# A helical minibinder against a NUDIX domain protein

The starting design was a 70-residue minibinder with three helices, rich in lysine and arginine. It had no well-defined position on its target, a NUDIX domain-containing protein from Acetobacteraceae. All structures and binding outcomes described here were computed, not measured.

Target sequence: MAGRVLRKSGQQFAAVPLAQQGDQVWIMLLTSRGTGRWVLPKGWAEQDLTGPEVAAKEAFEEAGLMGEVQPDSLGTYCYLKEMPQAQAVPCQVEVFAMWVDQQLDDWPERAQRVRQWFPLSEAATKVQEDDLRLLLESLAKQGRLQRPST

Starting binder: QEESLSSLRRRFRKELKHFRKFIRKFRRRVGDDADFGEALRRNALYRSYRQFLKDLRRKIRKAKKKEKKQ

This is the structural model for those sequences.
Amino acid sequence: MAGRVLRKSGQQFAAVPLAQQGDQVWIMLLTSRGTGRWVLPKGWAEQDLTGPEVAAKEAFEEAGLMGEVQPDSLGTYCYLKEMPQAQAVPCQVEVFAMWVDQQLDDWPERAQRVRQWFPLSEAATKVQEDDLRLLLESLAKQGRLQRPST
Amino acid sequence: QEESLSSLRRRFRKELKHFRKFIRKFRRRVGDDADFGEALRRNALYRSYRQFLKDLRRKIRKAKKKEKKQ
């Protein structure tokens, strides 16, 4: 049937939630709702929202985080999103640094998610998607992620 | 497992403080002559947080009705 819109493939935006404690940078990951795998807070592109705006919204809704999302992209990764009937659709995720100002005790998806801080140097060992692992390894290189001077 | 009225009220007050802090920070970032109210209403984080507070208030009202019937 003409007019059946294939909804998308596959632009999402994510926050990379960061905190600095002494000389160490920490990243927050959260469990995905379906498989329980460690992922970044992320969501689909939306008309009228920029990538950083989607990232900020999803960090609040999924992980209970407030902070300033940086406008410059840190890069992208791809993964295969499982769909009904065993189809997989490639999704690109563009990621943005978010230096966390507040960690809320209550948030929309609190009952559905586990959130946890990890040292950035360990984050790649926690995730299962290959391109996300590579991205996290890249971000962990010394000096790449620095809290901006204000 | 239903949360008590006093617990719900405590959560709401706490989150309302966080929300007001967000609004103050947002006001600082919006420049002069920008329509602050419009900028705020268009902000996706503001809308999501506002909805979350509305949902908490709804839970409080439901808990109040349940206590009156008991």

Each variant was made from the best design so far, called the baseline, and compared with it.

## Helix 3 and the surface around target Phe60

The first variant had methionine in place of Leu45, alanine in place of Ser48, histidine in place of Tyr49 and tryptophan in place of Phe52. None of the original residues had reliable contacts.

The set was predicted to be advantageous and became the baseline. Met45 lay against target Ala56, Met66 and Met98, and Ala48 against target Lys57 and Phe60. His49 met target Phe60, Met66 and Leu104, while Trp52 covered target Phe60, Asp106, Trp107 and Pro108. The helix probably now fitted this largely nonpolar surface, though no single substitution could be credited.

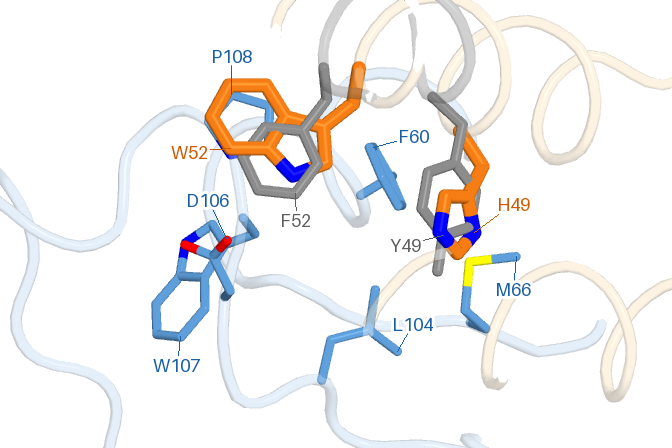
Tryptophan replacing Phe52 and histidine replacing Tyr49, with old side chains gray, new ones orange and target residues, including Phe60, Met66 and Trp107, blue. Dashes in these pictures mark polar contacts in a single prediction; the text goes by what most predictions agree on, which may be fewer bonds.

Next came leucine in place of His49, which touched target Phe60, Met66 and Leu104. This was predicted to be severely damaging, and the binder lost its defined position. A branched side chain may have been a poor stand-in for the flat, partly polar ring.

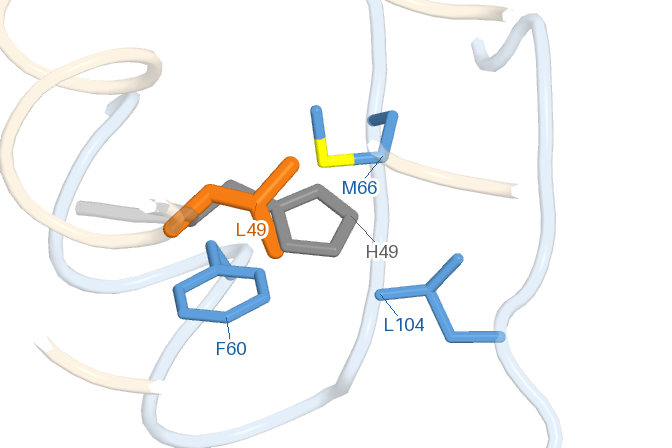
Leucine replacing His49, beside target Phe60, Met66 and Leu104.

## Target Met66 and its surroundings

Histidine was tried in place of Phe22, a helix 1 residue resting on target Met66. The substitution was predicted to make little difference and was not kept. His22 still reached that methionine, suggesting that either ring could serve, although binder His18 and Lys21 lost interactions with target Gln102.

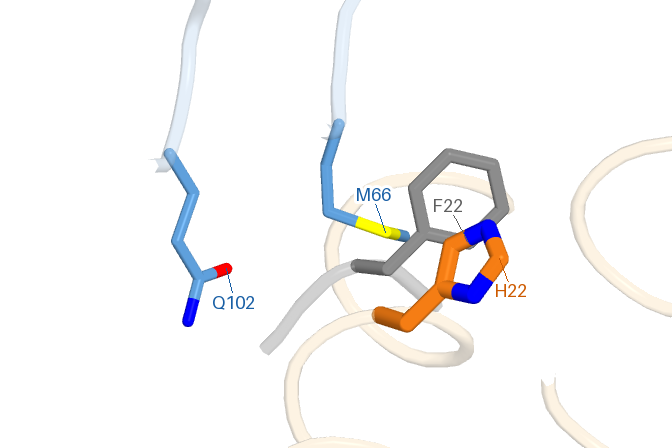
Histidine replacing Phe22, near target Met66 and Gln102.

Another variant combined glutamine in place of Lys14, arginine in place of Glu15, glutamate in place of Lys21 and isoleucine in place of Met45. Lys14 had formed a salt bridge with target Asp105, Glu15 and Lys21 had touched target Asp106 and Gln102 respectively, and Met45 had occupied the patch around target Met66. By the model, this variant was less likely to bind. It had no reliable placement, leaving the responsible substitution unclear.

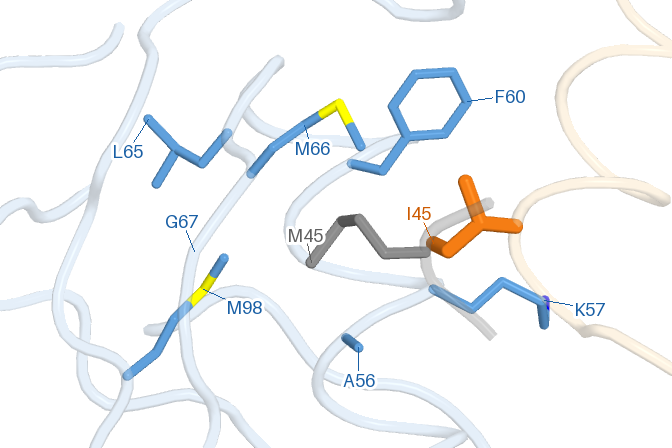
Isoleucine replacing Met45, among target Ala56, Met66 and Met98.

Glutamate in place of Met45 changed only the residue facing target Ala56, Met66 and Met98. It was predicted to be very harmful, and no definite arrangement remained. The likely cause was the cost of stripping water from a charged group against a nonpolar patch.

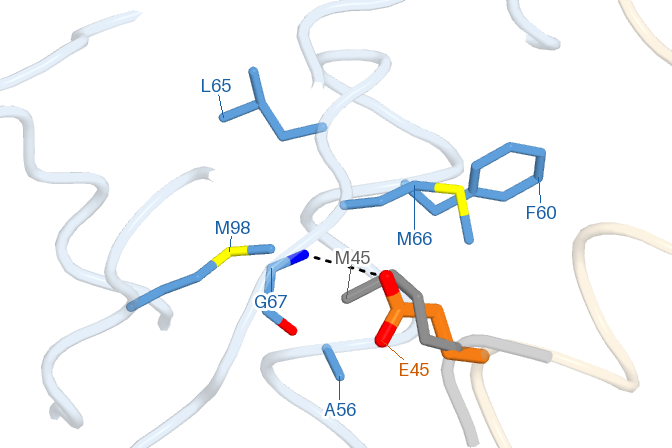
Glutamate replacing Met45, facing target Ala56, Met66 and Met98.

## Helix 1 and the target's acidic residues

One variant carried leucine in place of each of Arg11, Glu15 and Lys21, with tyrosine in place of Leu56. Target Asp106 had paired with Arg11, lain against Glu15 and grazed Leu56, while target Gln102 had met Lys21. The combination was predicted to be highly damaging, leaving the binder without a settled site. Loss of the Arg11 salt bridge may have contributed, but was not tested alone.

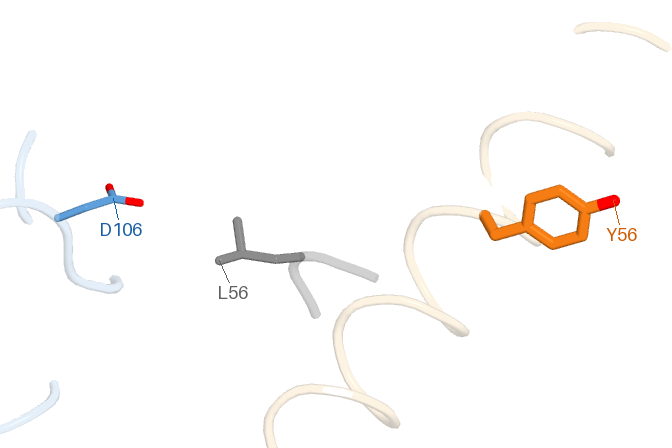
Tyrosine replacing Leu56 near target Asp106, with the variant superimposed on the earlier design's pose.

Tyrosine was then put in place of Arg29, the salt-bridge partner of target Glu68. Binding became far less likely, by the model, and the binder could not be placed with confidence. Because tyrosine lacks a positive charge, the result suggested that this ion pair helped anchor helix 1.

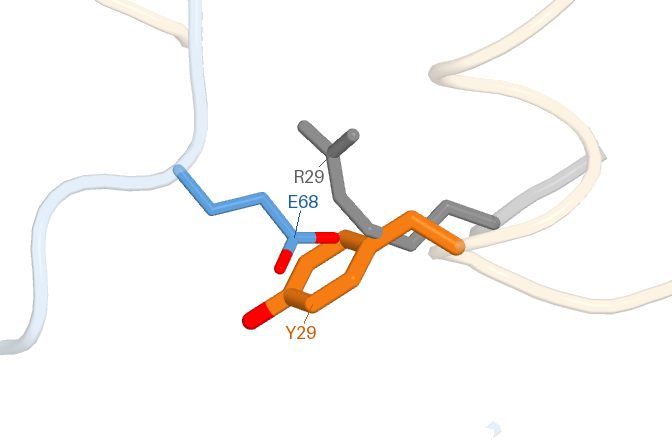
Tyrosine replacing Arg29, next to target Glu68.

Glutamine in place of Phe19 altered a residue with no consistent contact with the target. This was predicted to be strongly advantageous and was carried into the baseline. Gln19 also stayed clear of the target, and binder Glu15 no longer pressed against target Asp106, though it remained nearby. The contacts did not explain so large a gain; a change in how the binder's helices settled together was one possibility.

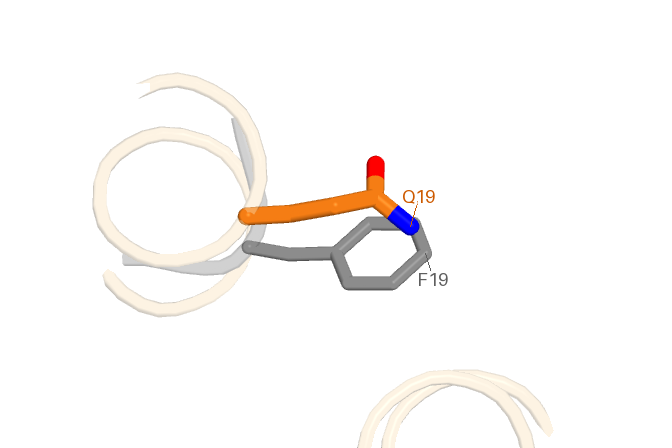
Glutamine replacing Phe19, with no target residue close enough to be drawn.

The following variant had asparagine in place of Glu15, whose negative charge lay near that of target Asp106. Predicted to be helpful, it became the baseline. Asn15 formed a hydrogen bond to that aspartate, as did binder Trp52. The neutral amide probably relieved repulsion while keeping the site polar.

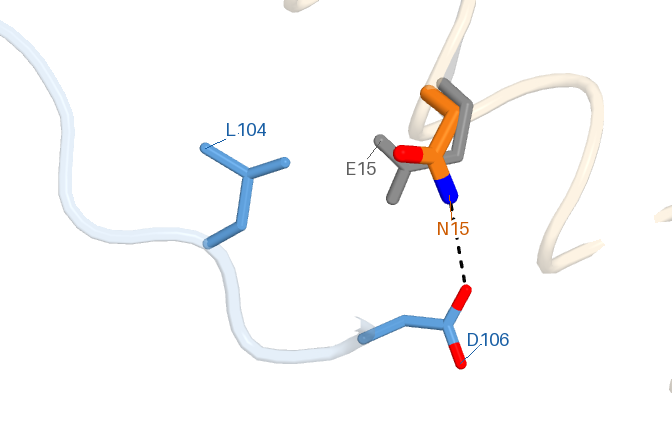
Asparagine replacing Glu15, near target Leu104 and Asp106.

## The nonpolar patch and target Asp101 and Gln102

Methionine in place of Arg11 and isoleucine in place of Leu56 were combined with phenylalanine in place of both Lys25 and Met45. Arg11 and Lys25 had formed salt bridges with target Asp106 and Asp101 respectively. Leu56 had brushed target Asp106, and Met45 had contacted target Ala56, Met66, Gly67 and Met98.

The variant was predicted to be very harmful, with no dependable binding geometry. Lost charge pairs, an oversized ring at position 45, or both could have been responsible.

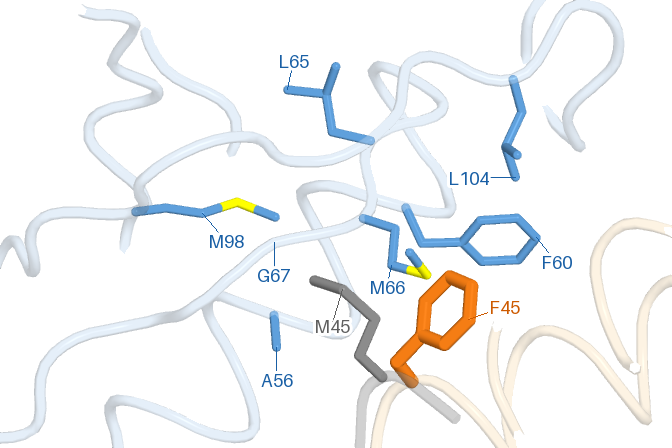
Phenylalanine replacing Met45, among target Ala56, Phe60, Met66 and Met98.

A different set placed glutamate at Lys21, leucine at both Lys25 and Met45, and phenylalanine at Trp52. The lysines had met target Gln102 and Asp101, Met45 the nonpolar patch, and Trp52 target Phe60 and the Asp106 loop.

These substitutions were predicted to be tolerated, without gain, so the baseline stood. Glu21, Leu25 and Phe52 kept the same neighbours, though without the former salt bridge or hydrogen bond, and Leu45 reached only target Ala56 and Met66. A new salt bridge from binder Arg29 to target Asp101 may have compensated.

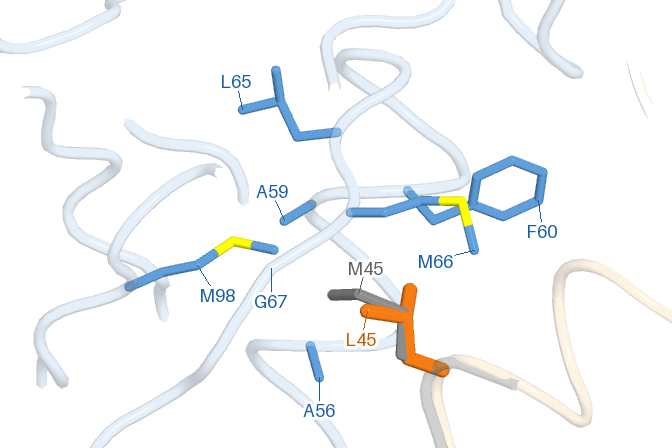
Leucine replacing Met45, near target Ala56, Met66 and Met98.

Leucine in place of Lys21, which leaned on target Gln102, was then tested alone. It was predicted to be neutral and was not adopted. Leu21 preserved the contact, which apparently needed no charge.

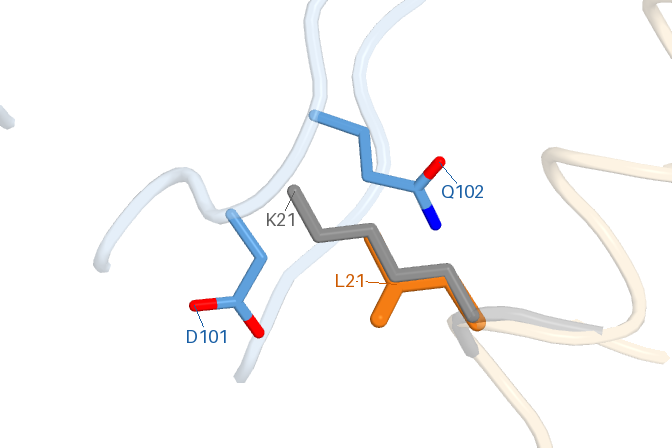
Leucine replacing Lys21, beside target Asp101 and Gln102.

## The loop around target Asp105

Serine in place of both Asn15 and Glu38 accompanied aspartate in place of His18 and isoleucine in place of Lys25. Asn15 had hydrogen-bonded to target Asp106, His18 had engaged target Gln102 and Leu104, and Lys25 had paired with target Asp101. Glu38, on helix 2, had no regular target partner.

By the model, binding was about as likely as before, and the baseline was retained. Asp18 kept a backbone hydrogen bond to target Gln102, binder Phe22 gained one, and Ile25 still touched target Asp101. Neither Ser15 nor Trp52 hydrogen-bonded to target Asp106, suggesting that the earlier gain at position 15 owed more to removing the charge.

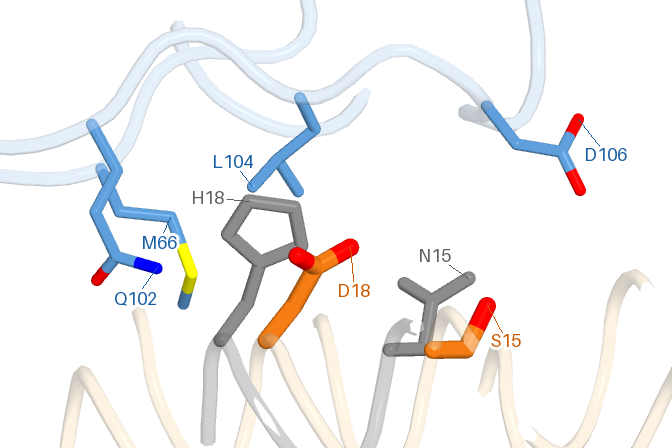
Aspartate replacing His18 and serine replacing Asn15, near target Gln102, Leu104 and Asp106.

Alanine was put in place of Lys14, the partner of target Asp105. The change was predicted to be harmless but no improvement, and was left out. Ala14 made no lasting contact, so this salt bridge appeared dispensable.

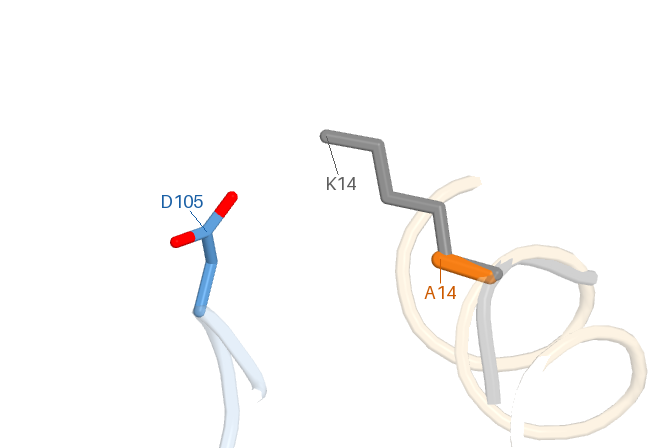
Alanine replacing Lys14, opposite target Asp105.

## The target strand from Met66 to Glu68

Alanine in place of Lys14 was next joined by leucine in place of Phe22, glutamate in place of Lys25 and valine in place of Arg29. The old residues had contacted target Asp105, Met66, Asp101 and Glu68, respectively.

This combination was predicted to be damaging. Leu22 kept its contact, but the salt bridges at the other positions disappeared, and binder Met45 and Ala48 lost some packing. Since alanine at 14 had been tolerated, likelier causes were the loss of Arg29 and repulsion between Glu25 and target Asp101.

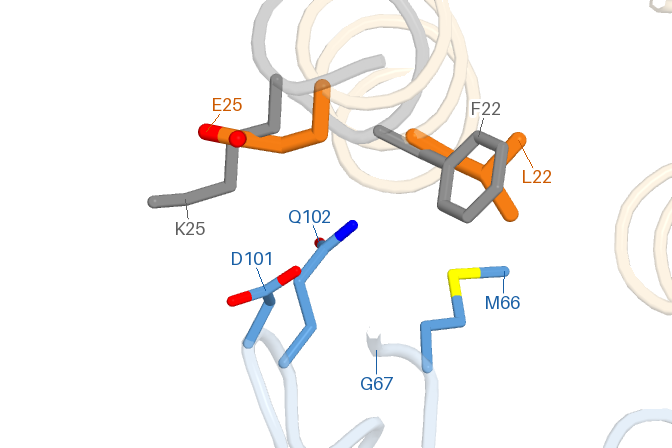
Leucine replacing Phe22 and glutamate replacing Lys25, near target Met66 and Asp101.

Isoleucine was tested alone in place of Met45, which lay against target Ala56, Met66, Gly67 and Met98. It was predicted to be tolerated but offered no advantage, so methionine stayed. Ile45 touched only target Ala56 and Met66, which seemed sufficient on this baseline.

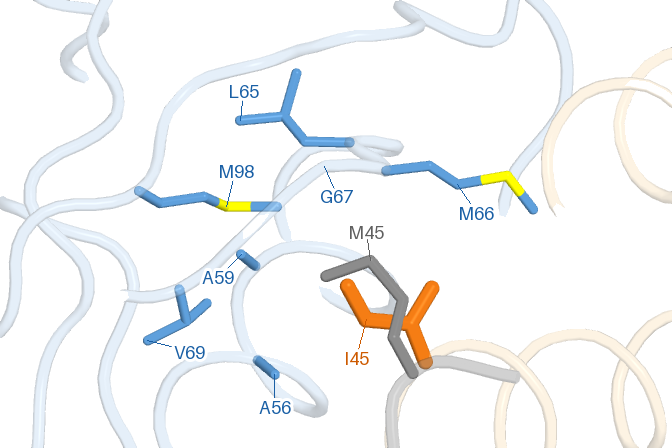
Isoleucine replacing Met45, beside target Ala56, Met66, Gly67 and Met98.

## The interface as a whole

The best design carried Asn15, Gln19, Met45, Ala48, His49 and Trp52. By the model, it was far more likely to bind than the starting design, and its interface was confidently placed.

Final binder: QEESLSSLRRRFRKNLKHQRKFIRKFRRRVGDDADFGEALRRNAMYRAHRQWLKDLRRKIRKAKKKEKKQ

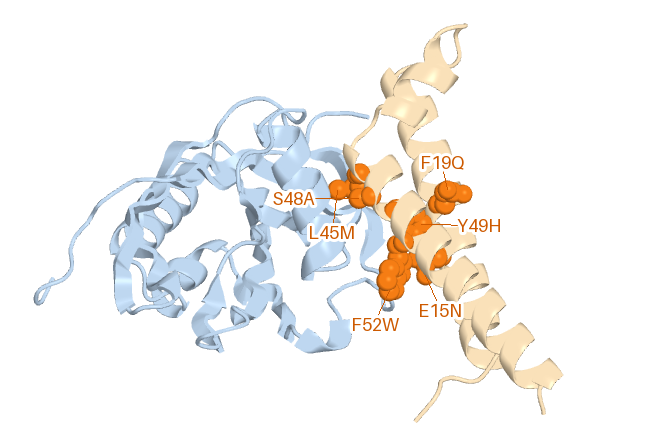
The final complex, with the target pale blue, the binder pale orange and side chains that differ from the start as orange spheres.

The predictions favored a largely nonpolar helix 3 face over target Phe60 and Met66. On the binder, this meant methionine, leucine or isoleucine at 45, a small alanine at 48, histidine at 49 and an aromatic ring at 52. Along helix 1, they favored arginine at 29, a neutral polar residue at 15 and glutamine over phenylalanine at 19, outside the contact surface. Arg11 and a ring at 22 seemed worth keeping, on weaker evidence, whereas the lysines at 14, 21 and 25 were replaceable.

The substitutions most clearly disfavored were glutamate at 45, leucine at 49 and tyrosine at 29. The predictions also suggested avoiding negative charge at binder positions 15 and, less certainly, 25, where it faced the target's aspartates.